Redesigning an antibody Fv against a YabP family protein, one mutant at a time

The target is a YabP family protein from Alicyclobacillus, and the sequence shown may be one domain of it. The binder is an antibody Fv, a VH paired with a VL. No binding measurement informed this account: every structure and every outcome in it was computed.

Target sequence: MDPAEGHDVHIFGRREIEVTGVERLERFDAEAFVIATRAGELSVQGKSLAIKAFDRQTGIIRIEGEIGALLYGDHRRAPRWGRLRP

Starting design, VH and VL: VH: EVQLVESGGGLVKPGGSLKLSCAASGFTFKLYLMSWVRQTPEKRLEWVAMIFPKGDITYYPDSVKGRFTISRDNAKNTLYLQMSSLRSEDTAMYYCARNFNLYSFDYWGQGTLVTVSS VL: DIQMTQSPASQSASLGESVTITCLASQTISKDLAWYQQKPGKSPQLLIYAASKLLDGVPSRFSGSGSGTKFSFKISSLQAEDFVSYYCQQTYDTPLTFGGGTKLEIK

A model of the two together, with the target as the first chain:
């Protein structure tokens, strides 16, 4: 399986984001979701973020909130010295 | 600090009903998935219910499906478990738990004991 | 449903020794496994998530490894407070399921 295939991101009005190709939710808080995807680790950043839905079979997660930024693993230095708040 | 305080446990006869409550504080309750996890007298841990932040999506194992209902009141920072048709095997310590990274649990209350006995 | 088989059910050890606890999943669960510690009379505490990642504040003598179906939890240089119970949990899919637990006892 090509790891990059089947990973897409859809942003709806910067208030909802759908991420496909999800392997695991590593951790989250109201300001960031750190998601392991087929195409690498993705950090979804914003405010008042909360999970709306997750389907293990399809590998799709939906997140609601104020979407501010998306960062893939090569940009790990951008969040607070490489860690998320608990 | 995150705090979860369960209440509502007690002694109930088989076939009876009981409603548990969990008061949450120290975090933005409405943004988190929440769960109930029970521990039997044999010390087995069993997940029994999970609810999404809006309260619109819930999950249950087959052992309690149709008998237990998880709900939340985000304005009151309170999680609930309505139990009905109780059986002796439902005897356990019931914990309120906050979900961490979806399916694990980083904060647990002290528990409330439910005893189902004739 | 994903069954978790945890072994041993009990283990005796001396202070300063190391112990390893194993969990086997009935199907692949990737790295979606958590480890909990439970002291007598207390609720469980999360120590490790994603098979190997320590929660903040967990002492470094605790470690986890594995993926797929076989997972290990190790305590190096056992301290007196470590002689309590431990549980694994698959965090892959509902219904969420736990291992049967391991009681660690001082020799």
């Amino acid at each position: 399986m090509d790891p990059a295939e089947g990973h897409d991101v859809h942003i709806f009005g910067r208030r909802e984001i759908e991420v496909t190709g999800v392997e695991r939710l590593e951790r989250f808080d109201a300001e960031a979701f750190v998601i392991a995807t087929r195409a690498g680790e993705l950090s979804v950043q914003g405010k008042s973020l909360a999970i709306k839905a997750f389907d293990r079979q399809t590998g799709i997660i939906r997140i609601e909130g104020e979407i501010g930024a998306l960062l893939y693993g090569d940009h790990r230095r951008a969040p607070r010295w490489g860690r998320l708040r608990p | 600090e995150v705090q979860l305080v369960e209440s509502g446990g007690g002694l109930v006869k088989p076939g009876g009903s009981l409603k548990l409550s969990c008061a949450a504080s120290g975090f933005t309750f409405k943004l988190y998935l929440m769960s109930w996890v029970r521990q039997t007298p044999e010390k087995r841990l069993e997940w029994v219910a999970m609810i999404f932040p809006k309260g619109d999506i819930t999950y249950y194992p087959d052992s309690v499906k149709g008998r237990f209902t998880i709900s939340r009141d985000n304005a009151k920072n309170t999680l609930y478990l309505q139990m009905s048709s109780l059986r002796s095997e439902d005897t356990a310590m019931y914990y309120c738990a906050r979900n961490f990274n979806l399916y694990s649990f980083d904060y647990w209350g002290q528990g409330t004991l439910v005893t189902v006995s004739s | 449903d994903i069954q978790m088989t945890q072994s041993p059910a009990s283990q005796s050890a001396s202070l300063g020794e190391s112990v390893t606890i194993t969990c086997l999943a009935s199907q692949t669960i990737s790295k979606d496994l958590a480890w909990y510690q439970q002291k007598p009379g207390k609720s469980p505490q999360l120590l490790i998530y994603a098979a190997s990642k320590l929660l903040d504040g967990v002492p470094s003598r605790f470690s986890g490894s594995g993926s797929g179906t076989k997972f290990s939890f190790k305590i190096s240089s056992l301290q007196a407070e470590d002689f309590v119970s431990y549980y694994c949990q698959q965090t892959y899919d509902t219904p969420l399921t736990f291992g049967g637990g391991t009681k660690l006892e001082i020799k």

Residues are numbered sequentially along each chain as shown, not by an antibody numbering scheme.

In the starting model, the VH lay over a largely hydrophobic stretch of the target. From CDR-H1, Leu31 rested on target Ala30, Ser48 and Ala50, Tyr32 on Phe28, and Leu33 on Ile51. In CDR-H2, Phe52 covered target Ile51, Lys52 and Ala53, Pro53 touched Ala50 and Ile51, Ile57 met Ala53, and Lys54 formed a salt bridge with Glu64. In CDR-H3, the Asn101 side chain hydrogen-bonded to the backbone of target Glu26, while Leu102 and Tyr103 sat against Phe54. The VL faced a more charged area: its Asp32 bridged target Arg24 and Arg56, its Lys53 paired with Glu26, and its Tyr92 and Asp93 lay along Arg56. This was the first working design, the reference for each mutant until another replaced it.

1. The first mutant carried VH Leu33→Asp, in CDR-H1. It was far less likely to bind, by the model, so the working design stayed as it was. Leu33 had packed against target Ile51, and with aspartate there the model could not place the binder with any assurance. The likely reason is that a negative charge is poorly suited to a spot facing a greasy isoleucine.

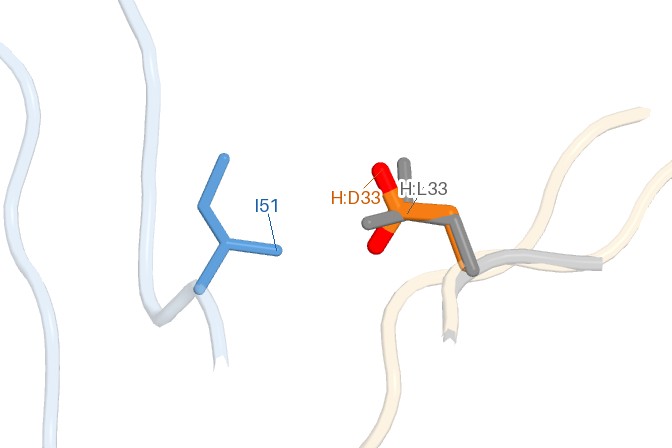
VH Leu33→Asp laid onto the earlier design's pose, with the old side chain in gray, the new one in orange and target Ile51 in blue. Here and below, any dashes link polar atoms that lie close in one sampled model; a bond that most other predictions lack is treated as absent in the text.

2. Next came VH Leu31→Asn/Leu102→Ile, pairing a CDR-H1 site with one in CDR-H3. The pair underperformed the working design in silico by a wide margin and was dropped. Leu31 had rested on target Ala30, Ser48 and Ala50, and Leu102 on Phe54; neither replacement had a dependable position in the new model. Polar asparagine may suit the mostly nonpolar surface under position 31 poorly, but this mutant alone could not say which mutation did the harm.

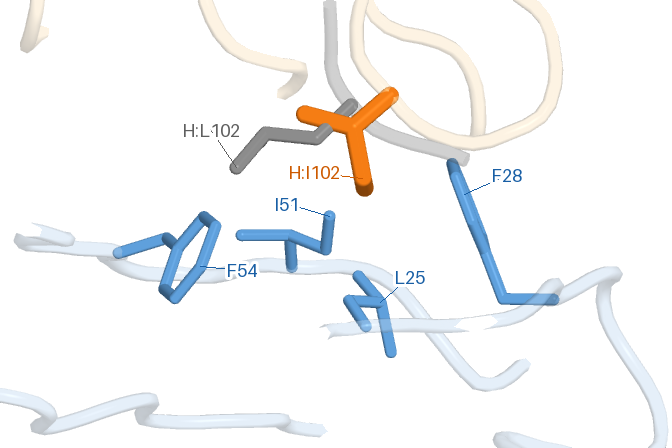
VH Leu102→Ile from the double mutant, with target Leu25, Phe28, Ile51 and Phe54.

3. The third mutant, VH Leu31→Ile/VL Asp93→Ile, changed CDR-H1 and CDR-L3 together. The result was a plain predicted loss, and the working design was kept. VH Ile31 still touched target Ala30 and Ala50 but no longer Ser48, while VL Ile93 stayed against Arg56. VH Phe52 even picked up target Phe54. One possible reason is that isoleucine removed a negative charge from beside a positive arginine, though the two mutations were not separated.

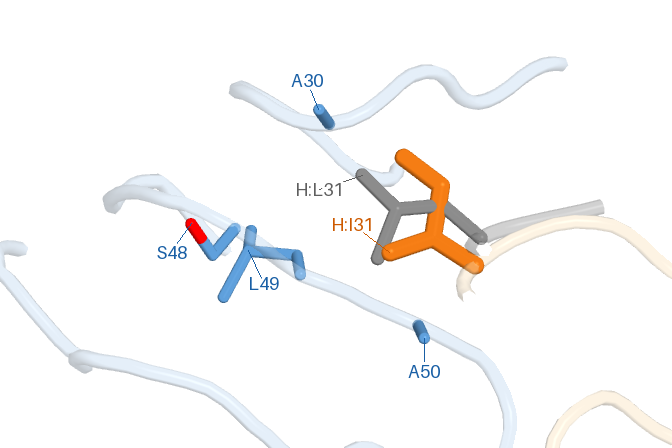
VH Leu31→Ile, with target Ala30, Ser48, Leu49 and Ala50.

4. VH Leu102→Ile, in CDR-H3, was then tried by itself. It performed about level with the working design in silico, and was not carried forward. Leu102 had met target Phe54; Ile102 met Phe54 as well as Leu25 and Ile51. Those extra contacts brought no clear predicted benefit, and the contacts do not show why. The result does suggest that the heavy loss in paragraph 2 owed more to Asn31, or to the combination, than to Ile102.

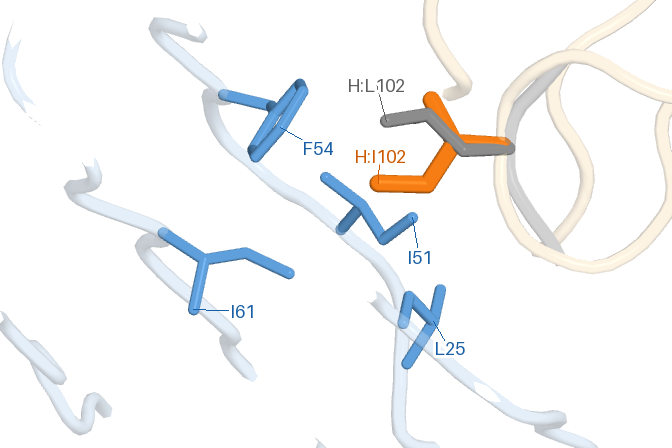
VH Leu102→Ile alone, with target Leu25, Ile51, Phe54 and Ile61.

5. VH Leu33→Ile returned to the CDR-H1 site tested in paragraph 1. This mutant outperformed the working design in silico and took its place, so Ile33 was carried forward. Before and after, the residue packed against target Ile51, and the listed contacts do not account for the gain. Perhaps the branched shape of isoleucine fits slightly better there; what is clearer is that the site accepted a nonpolar side chain after faring badly with a charged one.

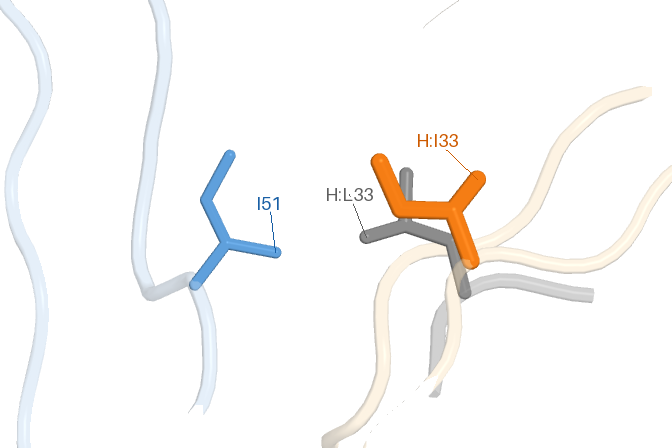
VH Leu33→Ile, with target Ile51.

6. The next mutant combined VH Pro53→Ile, in CDR-H2, with VL Asp32→Gln, in CDR-L1. By the model it was far less likely to bind, and the working design did not change. VH Pro53 had touched target Ile51, and VL Asp32 had held salt bridges to Arg24 and Arg56. The modelled complex was no longer trustworthy at either site. Glutamine has no charge and so cannot form those salt bridges, a plausible cause, although the effect of Ile53 remains unknown.

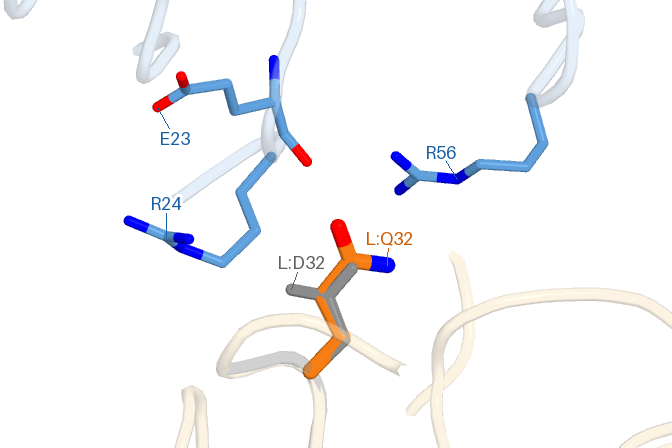
VL Asp32→Gln laid onto the earlier design's pose, with target Glu23, Arg24 and Arg56.

7. VH Asn101→Phe/VL Tyr92→Asp altered both third CDR loops. A large predicted loss followed, and neither mutation was kept. In the working design, the Asn101 side chain hydrogen-bonded to the backbone of target Leu25 and packed on that residue, while the backbone of VL Tyr92 hydrogen-bonded to Arg56. Phenylalanine is much bulkier than asparagine and cannot make a side-chain hydrogen bond, which may explain part of the loss. The share due to Asp92 was left open.

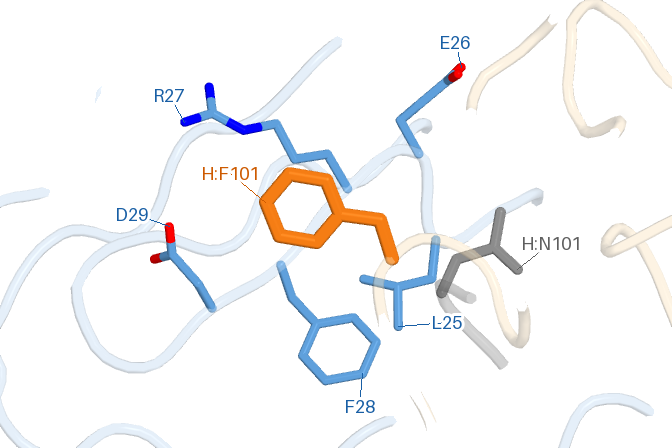
VH Asn101→Phe, with target Leu25, Glu26, Arg27, Phe28 and Asp29.

8. VL Tyr92→Asp appeared again, this time beside VH Tyr32→Phe in CDR-H1. The double mutant was less likely to bind than the working design, by the model, and was set aside. Locally, little seemed wrong: VH Phe32 touched target Phe28 and Asp29, and VL Asp92 kept its backbone hydrogen bond to Arg56 while adding a salt bridge. Elsewhere, however, VH Asn101 lost its hydrogen bond to the Leu25 backbone and VH Tyr103 came away from Phe54. Those losses may outweigh the new charge pairing.

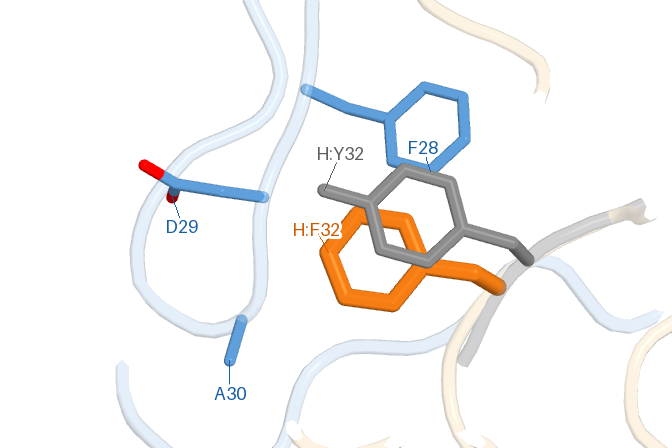
VH Tyr32→Phe, with target Phe28, Asp29 and Ala30.

9. VH Tyr103→Ile was a single mutation in CDR-H3. It fell far below the working design in silico, which therefore stood. Tyr103 had packed on target Phe54, and the isoleucine version gave no reliable placement. Since isoleucine is itself hydrophobic, the loss hints that an aromatic ring matters against this phenylalanine.

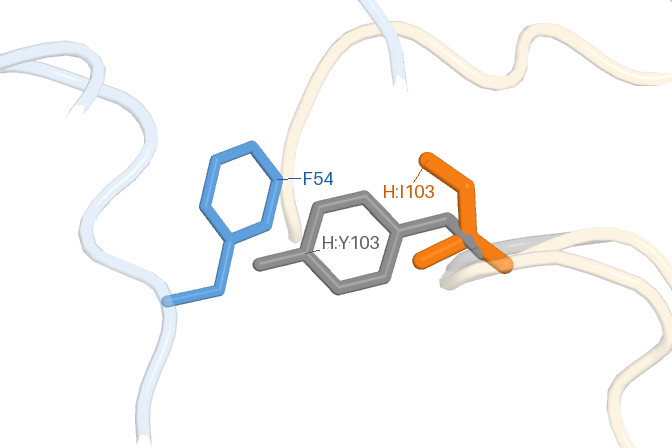
VH Tyr103→Ile, with target Phe54.

10. VH Tyr32→Ala/Thr58→Ala trimmed one side chain in CDR-H1 and another in CDR-H2. The outcome was a predicted loss, and the working design remained in place. Ala32 no longer reached target Phe28; Thr58 had made no lasting contact beforehand, and Ala58 made none either. VH Ile33 moved onto Phe28, but Asn101 lost both its packing and its hydrogen bond at Leu25. Alanine is probably too small to replace the tyrosine, though strictly the two mutations were tested only together.

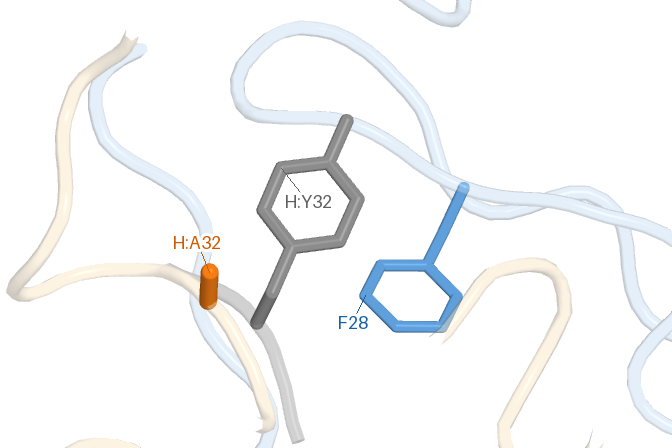
VH Tyr32→Ala, with target Phe28.

11. VH Leu102→Ile was tried once more, now alongside Ile33. This time the mutant was more likely to bind than the working design, by the model, and Ile102 was carried forward. Leu102 had packed on target Leu25 and Phe54; Ile102 kept both and added Ile51, and VL Asp93 gained a hydrogen bond to Gln57. The wider nonpolar contact may have helped. The same mutation had made little difference in the starting design, so its predicted value appears to depend on its surroundings.

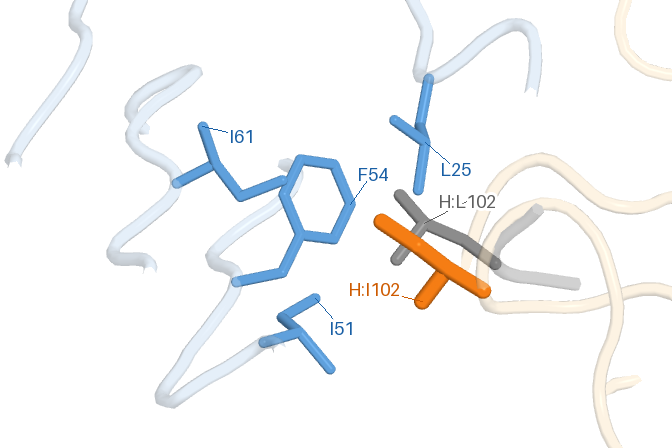
VH Leu102→Ile in the design with Ile33, with target Leu25, Ile51, Phe54 and Ile61.

12. VH Lys54→Gly/Ile102→Pro changed CDR-H2 and CDR-H3. It underperformed heavily in silico, leaving the working design untouched. Lys54 had formed a salt bridge with target Glu64, and glycine, with no side chain to offer, left that acid unpaired. Pro102 still packed on Leu25 and Phe54 but lost Ile51. Either change could have contributed, and nothing here separates them.

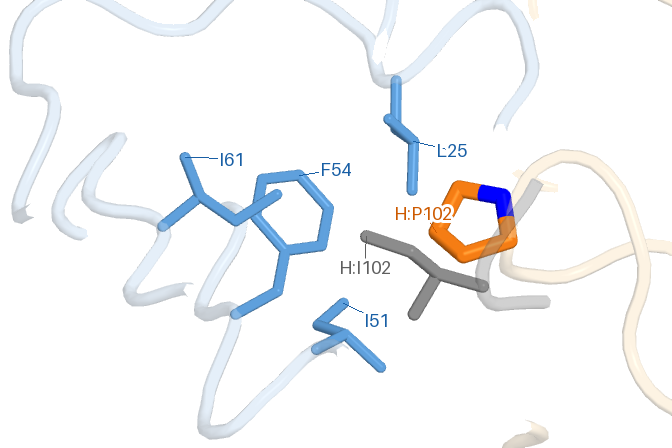
VH Ile102→Pro, with target Leu25, Ile51, Phe54 and Ile61.

13. VH Asn101→Tyr put a different aromatic residue at the CDR-H3 site seen in paragraph 7. On its own, the mutation brought a large predicted loss and was discarded. Asn101 had packed on target Leu25 while its side chain hydrogen-bonded to the backbone of Glu26; the tyrosine mutant had no settled pose. Tyrosine can hydrogen-bond, so size is the likelier problem, and it would apply to phenylalanine too.

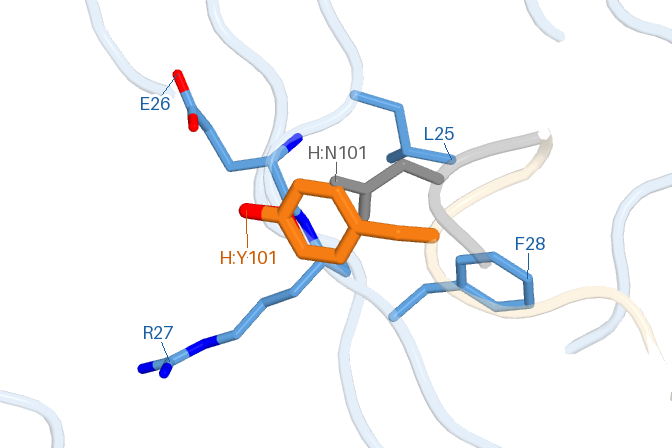
VH Asn101→Tyr, with target Leu25, Glu26, Arg27 and Phe28.

14. VH Leu31→Asp/VL Ser30→Gln joined a CDR-H1 mutation to one in CDR-L1. The model rated this mutant far less likely to bind, and the working design was retained. VH Leu31 had lain on target Ala30, Ser48 and Ala50, whereas VL Ser30 had only grazed Arg24. Neither new residue could be positioned with confidence. A charged aspartate over mostly nonpolar ground is the more obvious suspect, but Gln30 was not tested apart from it.

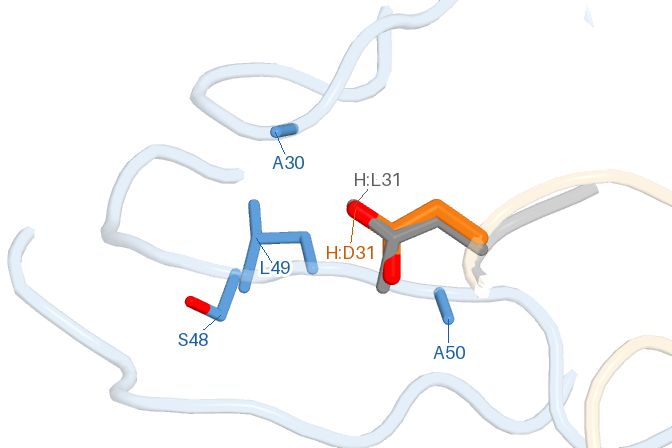
VH Leu31→Asp laid onto the earlier design's pose, with target Ala30, Ser48, Leu49 and Ala50.

15. VH Phe105→Tyr/VL Ser30→Pro paired a CDR-H3 residue with one in CDR-L1. The pair outperformed the working design in silico, and both mutations were carried forward. Neither new side chain held a steady contact with the target. The changes lay nearby: VH Phe100 packed on target Arg27, VL Tyr49 on Glu26, and VL Lys53 added a salt bridge to Glu41, while VL Asp93 gave up its hydrogen bond to Gln57. The extra charge pairing may have helped, but how the mutations led to it, and which mattered, is unclear.

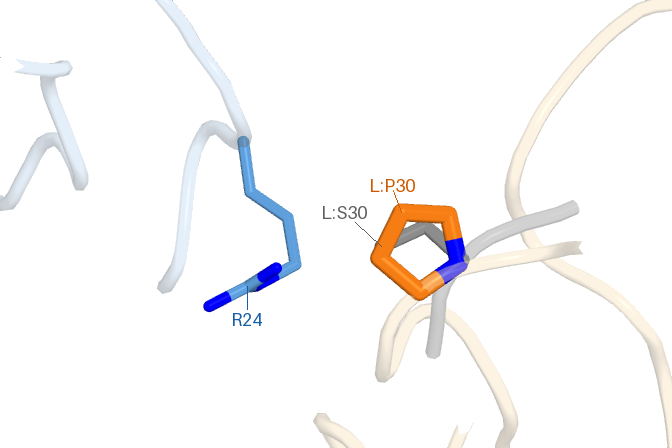
VL Ser30→Pro, with target Arg24.

16. VL Ala50→Leu enlarged a small CDR-L2 side chain. It was less likely to bind than the working design, by the model, and was not kept. Ala50 had made only faint contact with target Arg24 and Glu26; Leu50 packed on both. Meanwhile VH Leu31 lost target Ala30, VH Phe100 lost Arg27, and the VH Asn101 side chain exchanged the Glu26 backbone for that of Leu25. The added bulk may have cost more contact elsewhere than it gained locally.

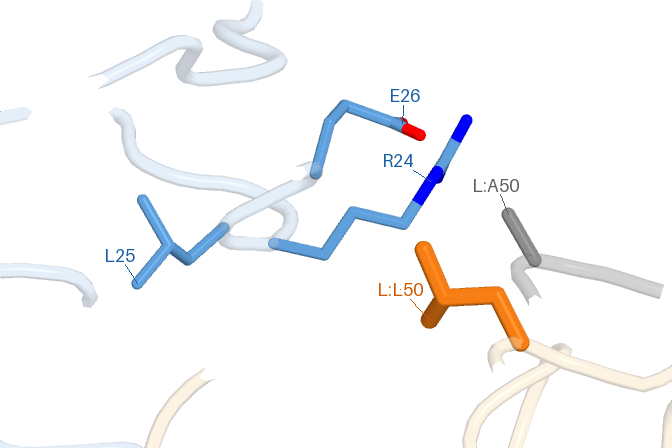
VL Ala50→Leu, with target Arg24, Leu25 and Glu26.

17. VH Phe52→Asn/VL Asp93→Asn replaced a CDR-H2 aromatic and a CDR-L3 acid. The predicted loss was large, and the working design held. Phe52 had covered target Ile51, Lys52 and Ala53, and VL Asp93 had lain on Arg56; afterwards neither site could be modelled securely. Asparagine is smaller and more polar than phenylalanine, a poor substitute over that hydrophobic patch, yet the loss of charge at VL position 93 may also have counted.

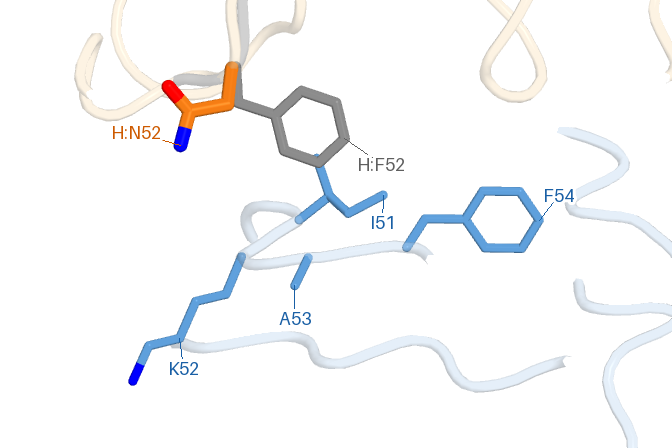
VH Phe52→Asn laid onto the earlier design's pose, with target Ile51, Lys52, Ala53 and Phe54.

18. VH Tyr103→Leu revisited the CDR-H3 position from paragraph 9. It too was far less likely to bind, by the model, and was rejected. Tyr103 had packed on target Phe54, and leucine, like isoleucine before it, yielded no pose worth trusting. Both replacements are hydrophobic but lack a ring, which strengthens the inference that aromaticity matters here.

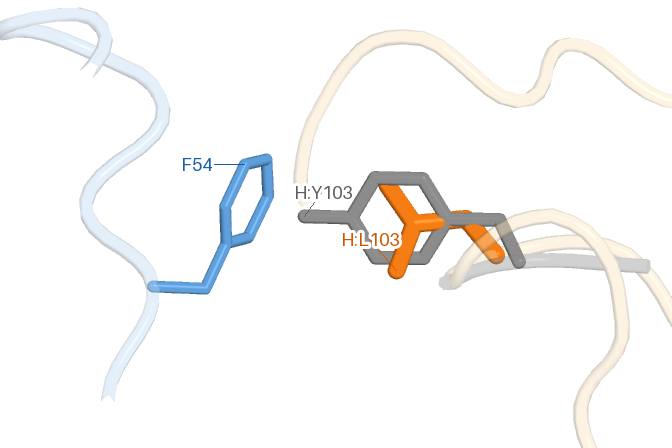
VH Tyr103→Leu, with target Phe54.

The overall best was the mutant from paragraph 15. It differed from the starting design by VH Leu33→Ile, Leu102→Ile and Phe105→Tyr and VL Ser30→Pro, and was far more likely to bind than that design, by the model.

Final design, VH and VL: VH: EVQLVESGGGLVKPGGSLKLSCAASGFTFKLYIMSWVRQTPEKRLEWVAMIFPKGDITYYPDSVKGRFTISRDNAKNTLYLQMSSLRSEDTAMYYCARNFNIYSYDYWGQGTLVTVSS VL: DIQMTQSPASQSASLGESVTITCLASQTIPKDLAWYQQKPGKSPQLLIYAASKLLDGVPSRFSGSGSGTKFSFKISSLQAEDFVSYYCQQTYDTPLTFGGGTKLEIK

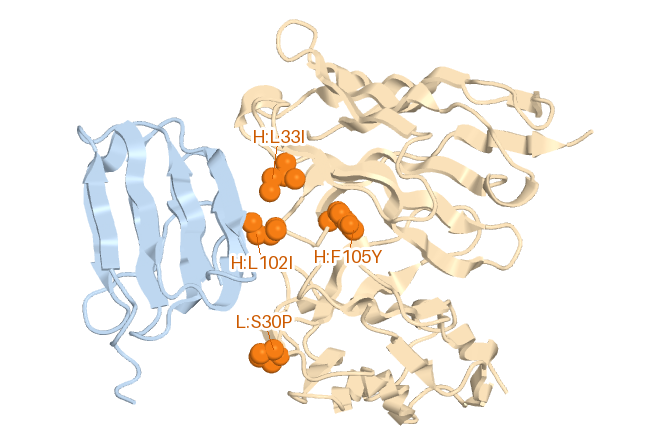
The whole final complex, with the target in pale blue, the binder in pale orange and the side chains that differ from the start as orange spheres.

What this target wants from a binder, as far as the predictions show, is a hydrophobic VH surface flanked by well-placed charges. Over target Ile51 and Phe54, they favor isoleucine at VH 33 and 102 and tyrosine at VH 103. Aspartate at 33 fared badly alone, as did isoleucine and leucine at 103. Asparagine suits VH 101, where a small side chain can hydrogen-bond to the target's backbone; tyrosine alone was heavily penalized, and phenylalanine failed in a pair.

Other lessons are more tentative, because they rest on paired mutations. The predictions favor keeping leucine at VH 31, an aromatic residue at VH 52, and tyrosine at VH 32, where even phenylalanine accompanied a loss. They also favor keeping VH Lys54 opposite target Glu64, and VL Asp32 and Asp93 near the target's arginines. VL Lys53, never mutated, paired with Glu26 and Glu41 in the final model. At VL 50, a small residue was preferred to leucine. The things to avoid are charge against the hydrophobic strand, bulk at VH 101, and the assumption that more local contact means a better design.